Q: Which surface of the target, an ankyrin repeat domain-containing protein from Actinomycetes, does this antibody Fv cover?

The target: MGESQDGWTDVRSSVEHEDLPRLRDLLNAGGEVNEVYRGFPLLHHAIDTEADGALQTGEPLHVDVTAFLLARGADPKLKNQFGQDARAFAVARDHWLAVELIDGLAFERGG

The starting Fv, numbered sequentially along each chain: VH: QVQLQESGPGLVKPSQTLSLTCSFSGFKNILNYTEVGWIRQPSGKGLEWLAYIYPNDTTDYNPSLKSRLTISKDTSKNQVSLKITSVTAADTAVYFCARVRHYVLDYWGQGTLVTVSS VL: DIQMTQSTSSLSASVGDRVTITCRASQRIYNRLAWYQQKPGKAVKLLIYYATLLRSGVPSRFSGSGSGTDYTLTISSLQQEDFATYFCQQFYSTPETFGQGTKLEIK

Here is the predicted structure of the unmutated complex.
């Protein structure tokens, strides 16, 4: 059963629930940080969850799940099913912390 | 809090065009990052999807109704609209708009009843 | 099209009861199944997605189970606010389709 590329995985569930300890354990056990579910990369899922959580609850925006995935090798250049890479998606979601983080990584590598 | 709200005519005569609007409150730029859909439910019947519109402006229509449906969005007003032409009594239903997140409908409006009657 | 069947259209229960609602797909859907709660005049609420995952903010008395073609929504201890109509939906293949609903009524 090939859940990692075309299915909903425990890795994706841990991102959806913002469960960083579980996400860490799953990635350490060989989970795929660049997995894609029906055209939606895991990094975009983290950005979506963080932005949507702040919107729904009114609590301050955070970026810890996104940052963790990037630190573990998530590719911000992957595009979702609508042609948006992680930066474009973060802009659309008004997730300014993720935009700052992605831009900061690009500057270090490009600079 | 975040909400979707349908607005419709209530009563429409046969052969006329039914126009519906979905408005979003508490969502910034929702039409730039997610797909929005219309679903209807005739009285005592199941749910039937009608149309989806995507951030990249592509659309999907229920094939059985496609010739009569038009979905559109107005990003500046944060609104999605649906038109159904040449209505009959079979189009009487409660009409819902909903946000699609990860292929499920995670926020719905409360629905608006449209009756097609002479 | 994949047909979704909820064999019970109406179910009576009392506050505190354990309630199960079933949904059967006409073919395997590999856990691509969601459960919704509908009350008259209210926005429909997503409860469960991917057959077993509880949406954030939904009370833990709701749970989903099943595999293959047979899926179940369980309410472990029914509360007054749980009297509603419950729908399943498959999202394995297009068109995404819904069960006809199970109305949960107070006994």
């Amino acid at each position: 059963m090939g859940e990692s590329q075309d299915g909903w995985t425990d890795v994706r569930s841990s991102v959806e629930h913002e469960d960083l300890p579980r996400l860490r354990d799953l990635l350490n056990a060989g989970g795929e940080v660049n997995e894609v579910y029906r055209g939606f990369p895991l990094l975009h899922h983290a950005i979506d969850t963080e932005a949507d959580g702040a919107l729904q609850t009114g609590e301050p925006l955070h970026v810890d799940v996104t940052a963790f995935l990037l630190a573990r090798g998530a590719d911000p250049k992957l595009k979702n099913q609508f042609g948006q890479d992680a930066r474009a998606f973060a802009v659309a979601r008004d997730h300014w912390l993720a935009v700052e983080l992605i831009d900061g990584l690009a500057f270090e590598r490009g600079g | 809090q975040v909400q979707l709200q349908e607005s419709g005519p209530g009563l429409v005569k046969p052969s006329q065009t039914l126009s519906l609007t979905c408005s979003f409150s508490g969502f910034k730029n929702i039409l730039n990052y997610t797909e929005v859909g219309w679903i209807r439910q005739p009285s005592g019947k199941g749910l039937e999807w009608l149309a989806y519109i995507y951030p990249n402006d592509t659309t999907d229509y229920n094939p059985s109704l496609k010739s009569r449906l038009t979905i559109s969005k107005d990003t500046s007003k944060n609104q999605v609209s649906l038109k159904i032409t040449s209505v009959t009594a079979a189009d009487t239903a409660v009409y819902f708009c909903a946000r699609v997140r990860h292929y499920v409908l995670d926020y719905w409006g409360q629905g608006t009843l449209v009756t097609v009657s002479s | 099209d994949i047909q979704m069947t909820q064999s019970t259209s109406s179910l009576s229960a009392s506050v505190g009861d354990r309630v199960t609602i079933t949904c059967r797909a006409s073919q395997r859907i590999y856990n691509r199944l969601a459960w919704y709660q509908q009350k008259p005049g209210k926005a429909v609420k997503l409860l469960i997605y991917y057959a077993t995952l509880l949406r954030s903010g939904v009370p833990s008395r709701f749970s989903g189970s099943g595999s293959g073609t047979d899926y179940t929504l369980t309410i472990s201890s029914l509360q007054q606010e749980d009297f509603a109509t419950y729908f399943c939906q498959q999202f394995y293949s297009t068109p995404e389709t819904f069960g006809q609903g199970t109305k949960l009524e107070i006994k």

A: It covers helices bearing acidic Glu16, Asp48 and Asp52 and basic Arg93, plus loops bearing Trp8, Tyr37, Arg38 and Phe82. All structures and binding changes here are computed, not measured. Antibody residues are marked heavy-chain or light-chain; the rest are the target's.

Q: The first design has isoleucine in place of heavy-chain Asn29, which grazes Ala92, and glycine in place of heavy-chain Pro55, which rests against Phe82. Is predicted binding tighter or looser?

A: Far looser, so the start remains the incumbent, the design to beat. No reliable pose emerges. Glycine may make its loop too flexible, but neither change is isolated.

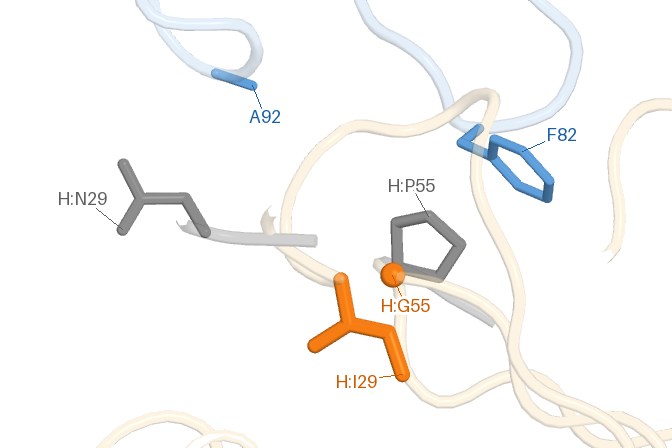
Heavy-chain Gly55 and Ile29 overlaid on the earlier pose near Phe82 and Ala92, with old side chains gray, new ones orange and target residues blue. Here and below, any dashes link polar atoms that lie close in one sampled model; the text counts only contacts that most of the models share.

Q: Take methionine in place of heavy-chain Asn29 and phenylalanine in place of light-chain Tyr50, which touches Trp8 and hydrogen-bonds its backbone. Would the Fv lose grip?

A: Yes, its predicted grip loosens greatly, again without a trustworthy pose. The missing hydroxyl may matter, though both designs so far also replace heavy-chain Asn29.

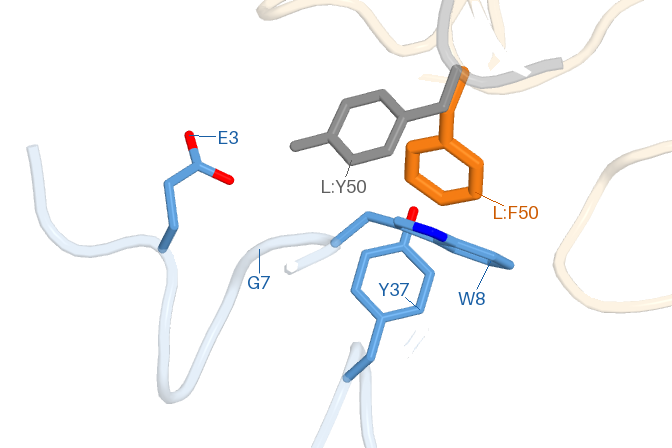
Light-chain Phe50 overlaid on the earlier pose near Gly7, Trp8 and Tyr37.

Q: Heavy-chain Tyr33 contacts Phe89, Ala92 and Arg93, heavy-chain Asn56 touches Phe82, and light-chain Phe91 bonds to Arg38 through its backbone. True or false: arginine, aspartate and tyrosine in their respective places favor binding.

A: False; predicted binding is strongly disfavored. The arginine pairs with Asp94, but loses the Phe89 contact, and heavy-chain Lys28 loses its own Asp94 bridge. The two positive side chains may compete.

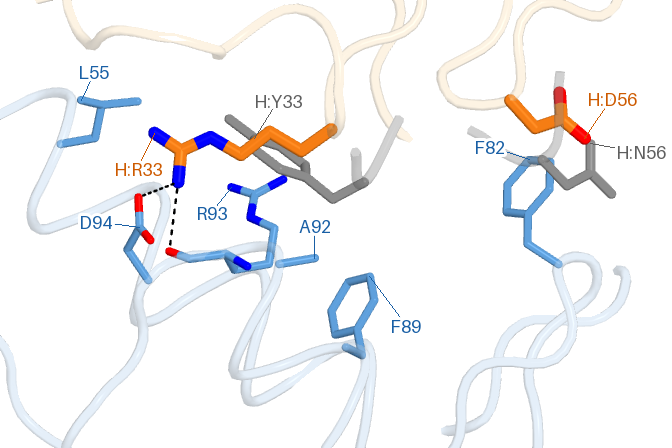
Heavy-chain Arg33 and Asp56 with Phe82, Phe89, Arg93 and Asp94.

Q: What about phenylalanine in place of heavy-chain Tyr54, against Phe82, and glutamate in place of light-chain Arg32, which bonds to Asp6's backbone? Tighter or looser?

A: Tighter in the prediction, making this the incumbent. The phenylalanine still meets Phe82, while the glutamate hydrogen-bonds Tyr37 and forms a salt bridge with Arg38. Opposite charges meeting there plausibly help.

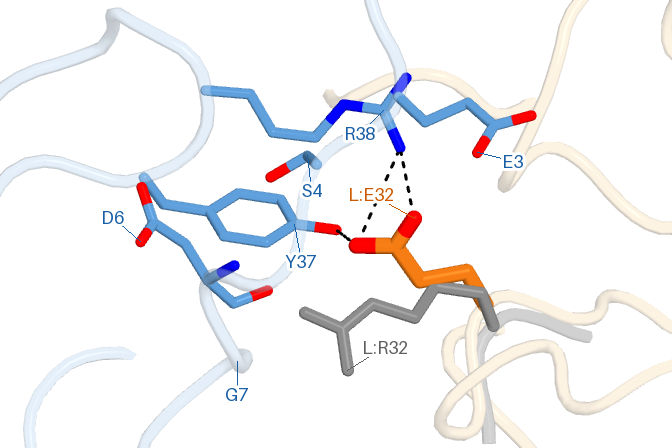
Light-chain Glu32 with Asp6, Tyr37 and Arg38.

Q: Would grip suffer with tyrosine back in place of heavy-chain Phe54, on Phe82, and phenylalanine in place of heavy-chain His102, which sits among Trp8, Phe40 and His45?

A: No, modelled grip is about the same, and the incumbent stays. Hydrogen bonds to His45 and, elsewhere, Arg93 disappear, but both rings keep their packing, which may matter more.

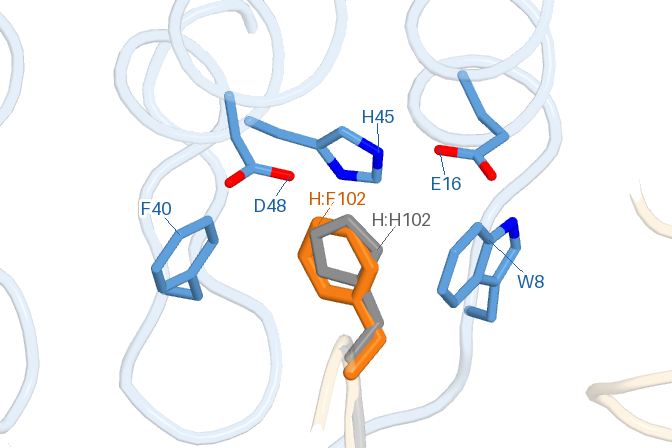
Heavy-chain Phe102 with Trp8, Phe40 and His45.

Q: Consider aspartate in place of heavy-chain Tyr33, bonded to Arg93, serine in place of heavy-chain His102, bonded to His45, and histidine in place of light-chain Tyr30, which has no lasting contact. True or false: these favor binding.

A: False; predicted binding is far weaker. The aspartate bridges to Arg93, but the serine hardly reaches Trp8 and His45, and the Asp94 bridge goes. Shrinking two rings probably costs more than one charge pair repays.

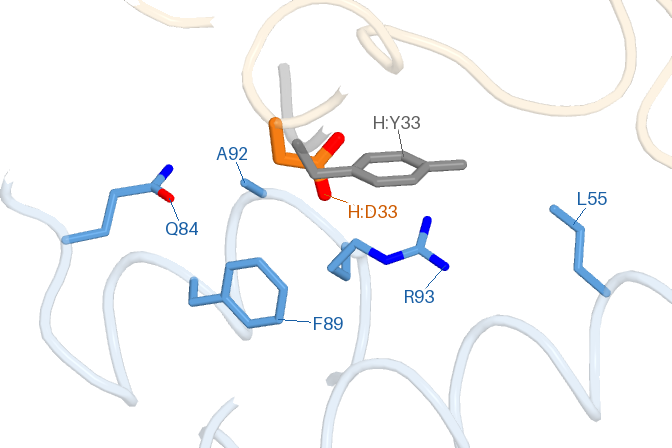
Heavy-chain Asp33 with Phe89, Ala92 and Arg93.

Q: Is it tighter or looser with arginine in place of that same heavy-chain His102 and glutamine in place of light-chain Tyr30?

A: Neither; computed affinity roughly matches the incumbent, which stays. The arginine lies against Trp8 and His45 and bridges to Glu16 and Asp48. However, heavy-chain Arg101 releases Glu16 and Thr49, so partners seem largely to change hands.

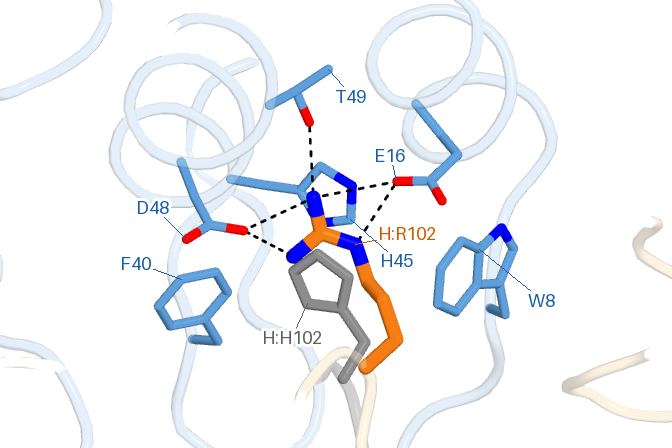
Heavy-chain Arg102 with Glu16, His45, Asp48 and Thr49.

Q: Would grip loosen with lysine in place of heavy-chain Asn32, which brushes Gln84 and Ala92, and arginine back in place of light-chain Glu32, the partner of Tyr37 and Arg38?

A: Yes, it is predicted to loosen. The lysine's backbone bonds to Gln84, and the arginine returns to Asp6. Losing the Arg38 bridge is the likely cause, although the lysine could contribute.

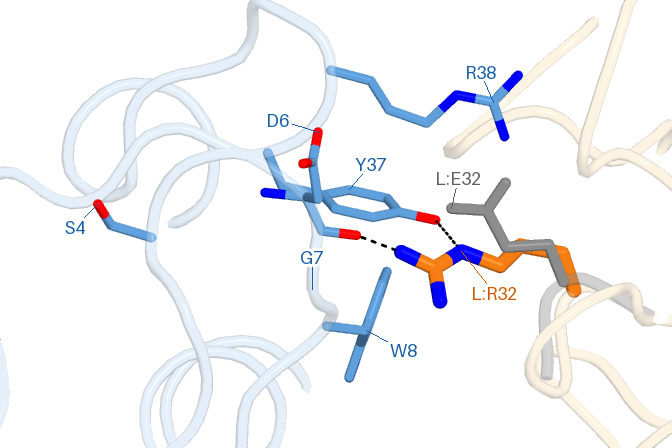
Light-chain Arg32 with Asp6, Tyr37 and Arg38.

Q: True or false: binding benefits from threonine in place of light-chain Tyr92, which skims Arg38, and asparagine in place of light-chain Ser93, which has no regular partner.

A: False; predicted binding is essentially unaffected, and neither is kept. Their contacts remain marginal or absent, suggesting these positions bear little load.

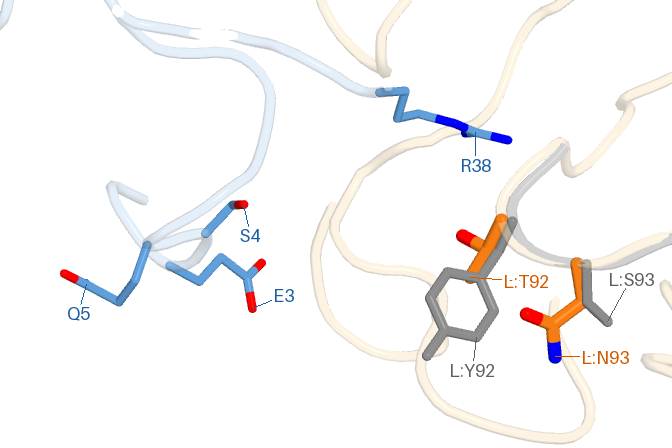
Light-chain Thr92 and Asn93 with Gln5 and Arg38.

Q: Next is tryptophan in place of heavy-chain Phe27, which leans on Leu55, with glycine in place of light-chain Ser93. Tighter or looser?

A: Neither, by prediction, so the incumbent holds. Light-chain Tyr50 gains a bond to Trp8's backbone, but the larger ring still meets only Leu55, apparently finding little extra to cover.

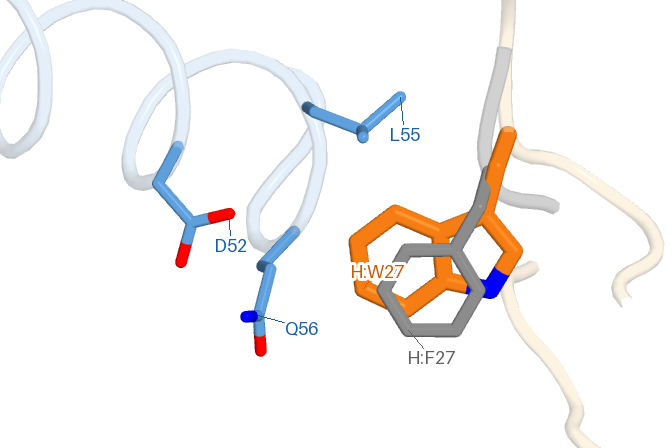
Heavy-chain Trp27 with Asp52, Leu55 and Gln56.

Q: Heavy-chain Arg99 pairs with Asp52 near Arg93, and heavy-chain Tyr103 lies against Tyr37 and Arg38. Would asparagine in place of the first and histidine in place of the second cost grip?

A: No, expected grip stays level, and neither carries forward. The asparagine has no stable contact, and the histidine keeps only Arg38. Light-chain Arg55 takes over the Asp52 bridge, perhaps compensating.

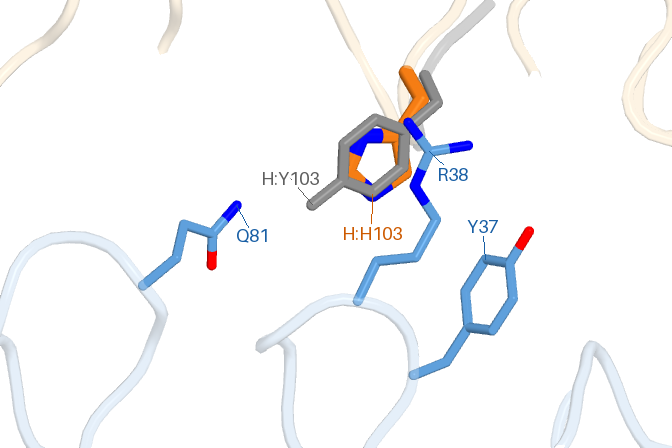
Heavy-chain His103 with Tyr37, Arg38 and Gln81.

Q: True or false: aspartate in place of light-chain Phe91, whose backbone bonds to Arg38, and arginine in place of light-chain Tyr92, which grazes it, favor binding.

A: True, as predicted, and this becomes the incumbent. The aspartate keeps the backbone bond and adds a salt bridge to Arg38, while the arginine stays peripheral. More negative charge there probably helps, though heavy-chain His102 also shifts its hydrogen bond from His45 to Glu16.

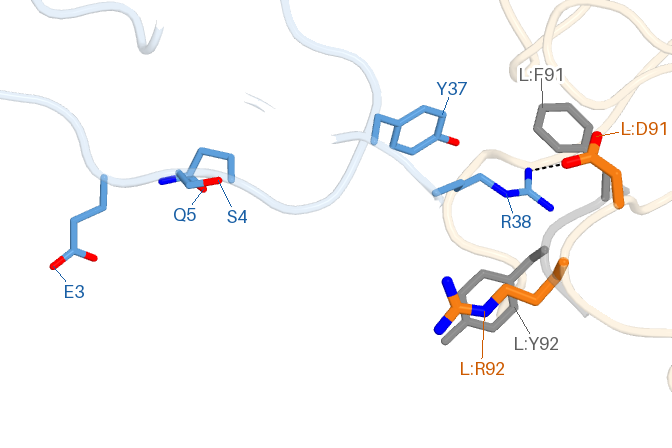
Light-chain Asp91 and Arg92 with Tyr37 and Arg38.

Q: Now take arginine in place of heavy-chain Phe54, on Phe82, and phenylalanine in place of both heavy-chain Tyr103, on Tyr37 and Arg38, and light-chain Tyr49, on Trp8. Tighter or looser?

A: Modelled binding is tighter, and all three join the incumbent. Each keeps its packing partners, while the hydrogen bond to Tyr37's backbone disappears. The contacts do not explain the gain.

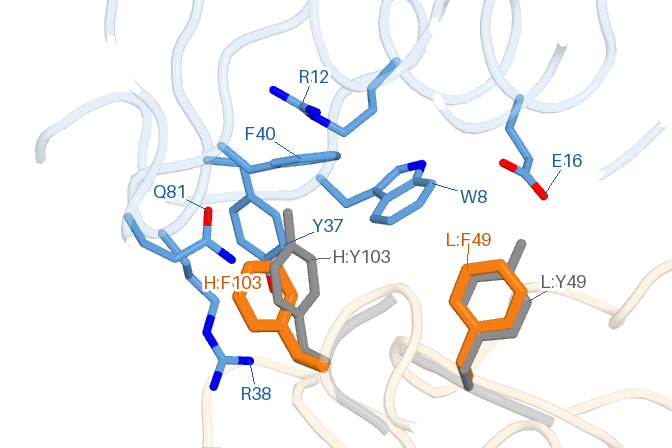
Heavy-chain Phe103 and light-chain Phe49 with Trp8, Tyr37 and Arg38.

Q: Would grip slip with aspartate in place of heavy-chain Asn56, on Phe82, and leucine in place of heavy-chain His102, now touching Trp8, Glu16 and His45?

A: No, predicted grip is similar, so the incumbent remains. The aspartate retains Phe82, and the leucine fits among Trp8, Phe40 and His45. Nonpolar packing may offset the lost Glu16 hydrogen bond.

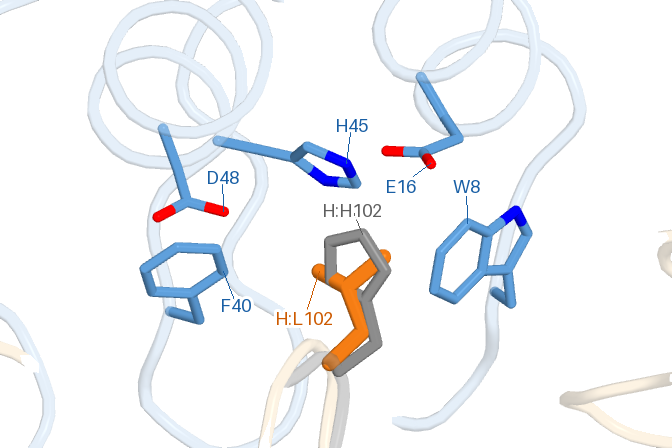
Heavy-chain Leu102 with Trp8, Phe40 and His45.

Q: True or false: that same aspartate favors binding alongside tryptophan in place of heavy-chain Tyr33, which contacts Phe89, Ala92 and Arg93.

A: False; computed binding hardly moves, and neither is adopted. Tryptophan loses Phe89 and the Arg93 hydrogen bond but still covers Ala92 and Arg93, so a large aromatic face may suffice.

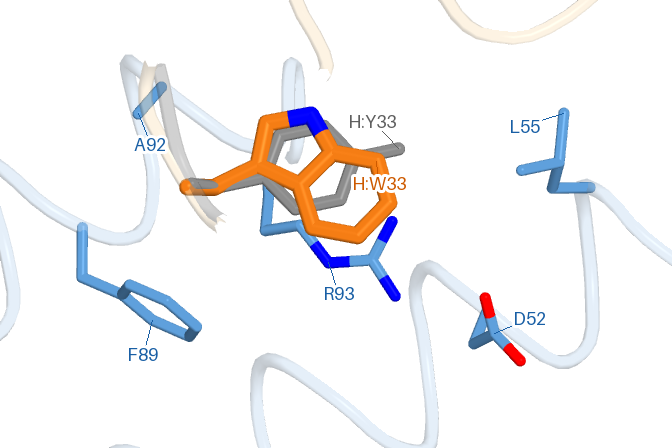
Heavy-chain Trp33 with Phe89, Ala92 and Arg93.

Q: And methionine in place of both heavy-chain Gly26, which just reaches Leu55, and heavy-chain Arg54, on Phe82? Tighter or looser?

A: Neither; predicted affinity is about the incumbent's, so neither is kept. Both positions retain their contacts, suggesting Phe82 needs a surface to lie against more than a positive charge.

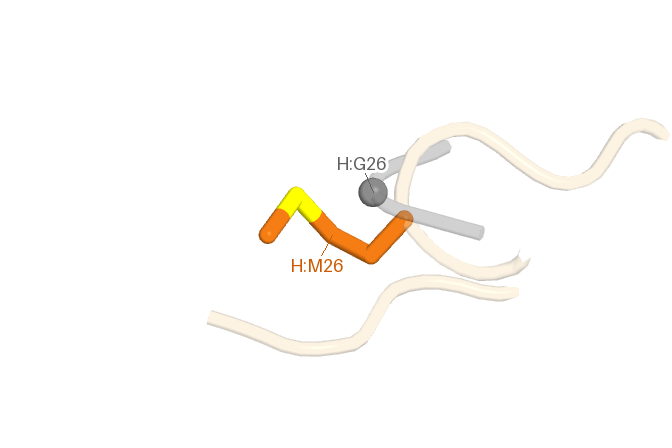
Methionine in place of heavy-chain Gly26, with no target residue near enough to draw.

Q: Which design is best overall?

A: The incumbent with heavy-chain Arg54 and Phe103 and light-chain Glu32, Phe49, Asp91 and Arg92. It is predicted to bind far better than the start, with a confidently modelled interface.

Its sequence: VH: QVQLQESGPGLVKPSQTLSLTCSFSGFKNILNYTEVGWIRQPSGKGLEWLAYIRPNDTTDYNPSLKSRLTISKDTSKNQVSLKITSVTAADTAVYFCARVRHFVLDYWGQGTLVTVSS VL: DIQMTQSTSSLSASVGDRVTITCRASQRIYNELAWYQQKPGKAVKLLIFYATLLRSGVPSRFSGSGSGTDYTLTISSLQQEDFATYFCQQDRSTPETFGQGTKLEIK

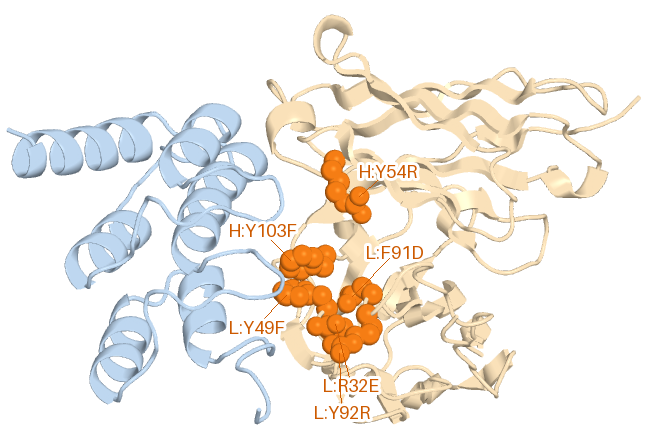
The final complex, with the target pale blue, the Fv pale orange and side chains that differ from the start as orange spheres.

Q: What does this target want from a binder?

A: The predictions favor acidic side chains at light-chain 32 and 91, around Arg38, although no change appears alone. They favor an aromatic at heavy-chain 33 against Ala92 and Arg93, and enough bulk at heavy-chain 102 to reach Trp8 and His45. Heavy-chain Arg101 serves the acidic helical patch throughout. Rings at heavy-chain 103 and light-chain 49 manage without hydroxyls, and heavy-chain 54 accepts varied large side chains against Phe82.

The designs predicted to fare worst replace heavy-chain Asn29 together with heavy-chain Pro55 or light-chain Tyr50, or put a charge at heavy-chain 33 and lose the bridge between heavy-chain Lys28 and Asp94. Those combinations are the ones to avoid.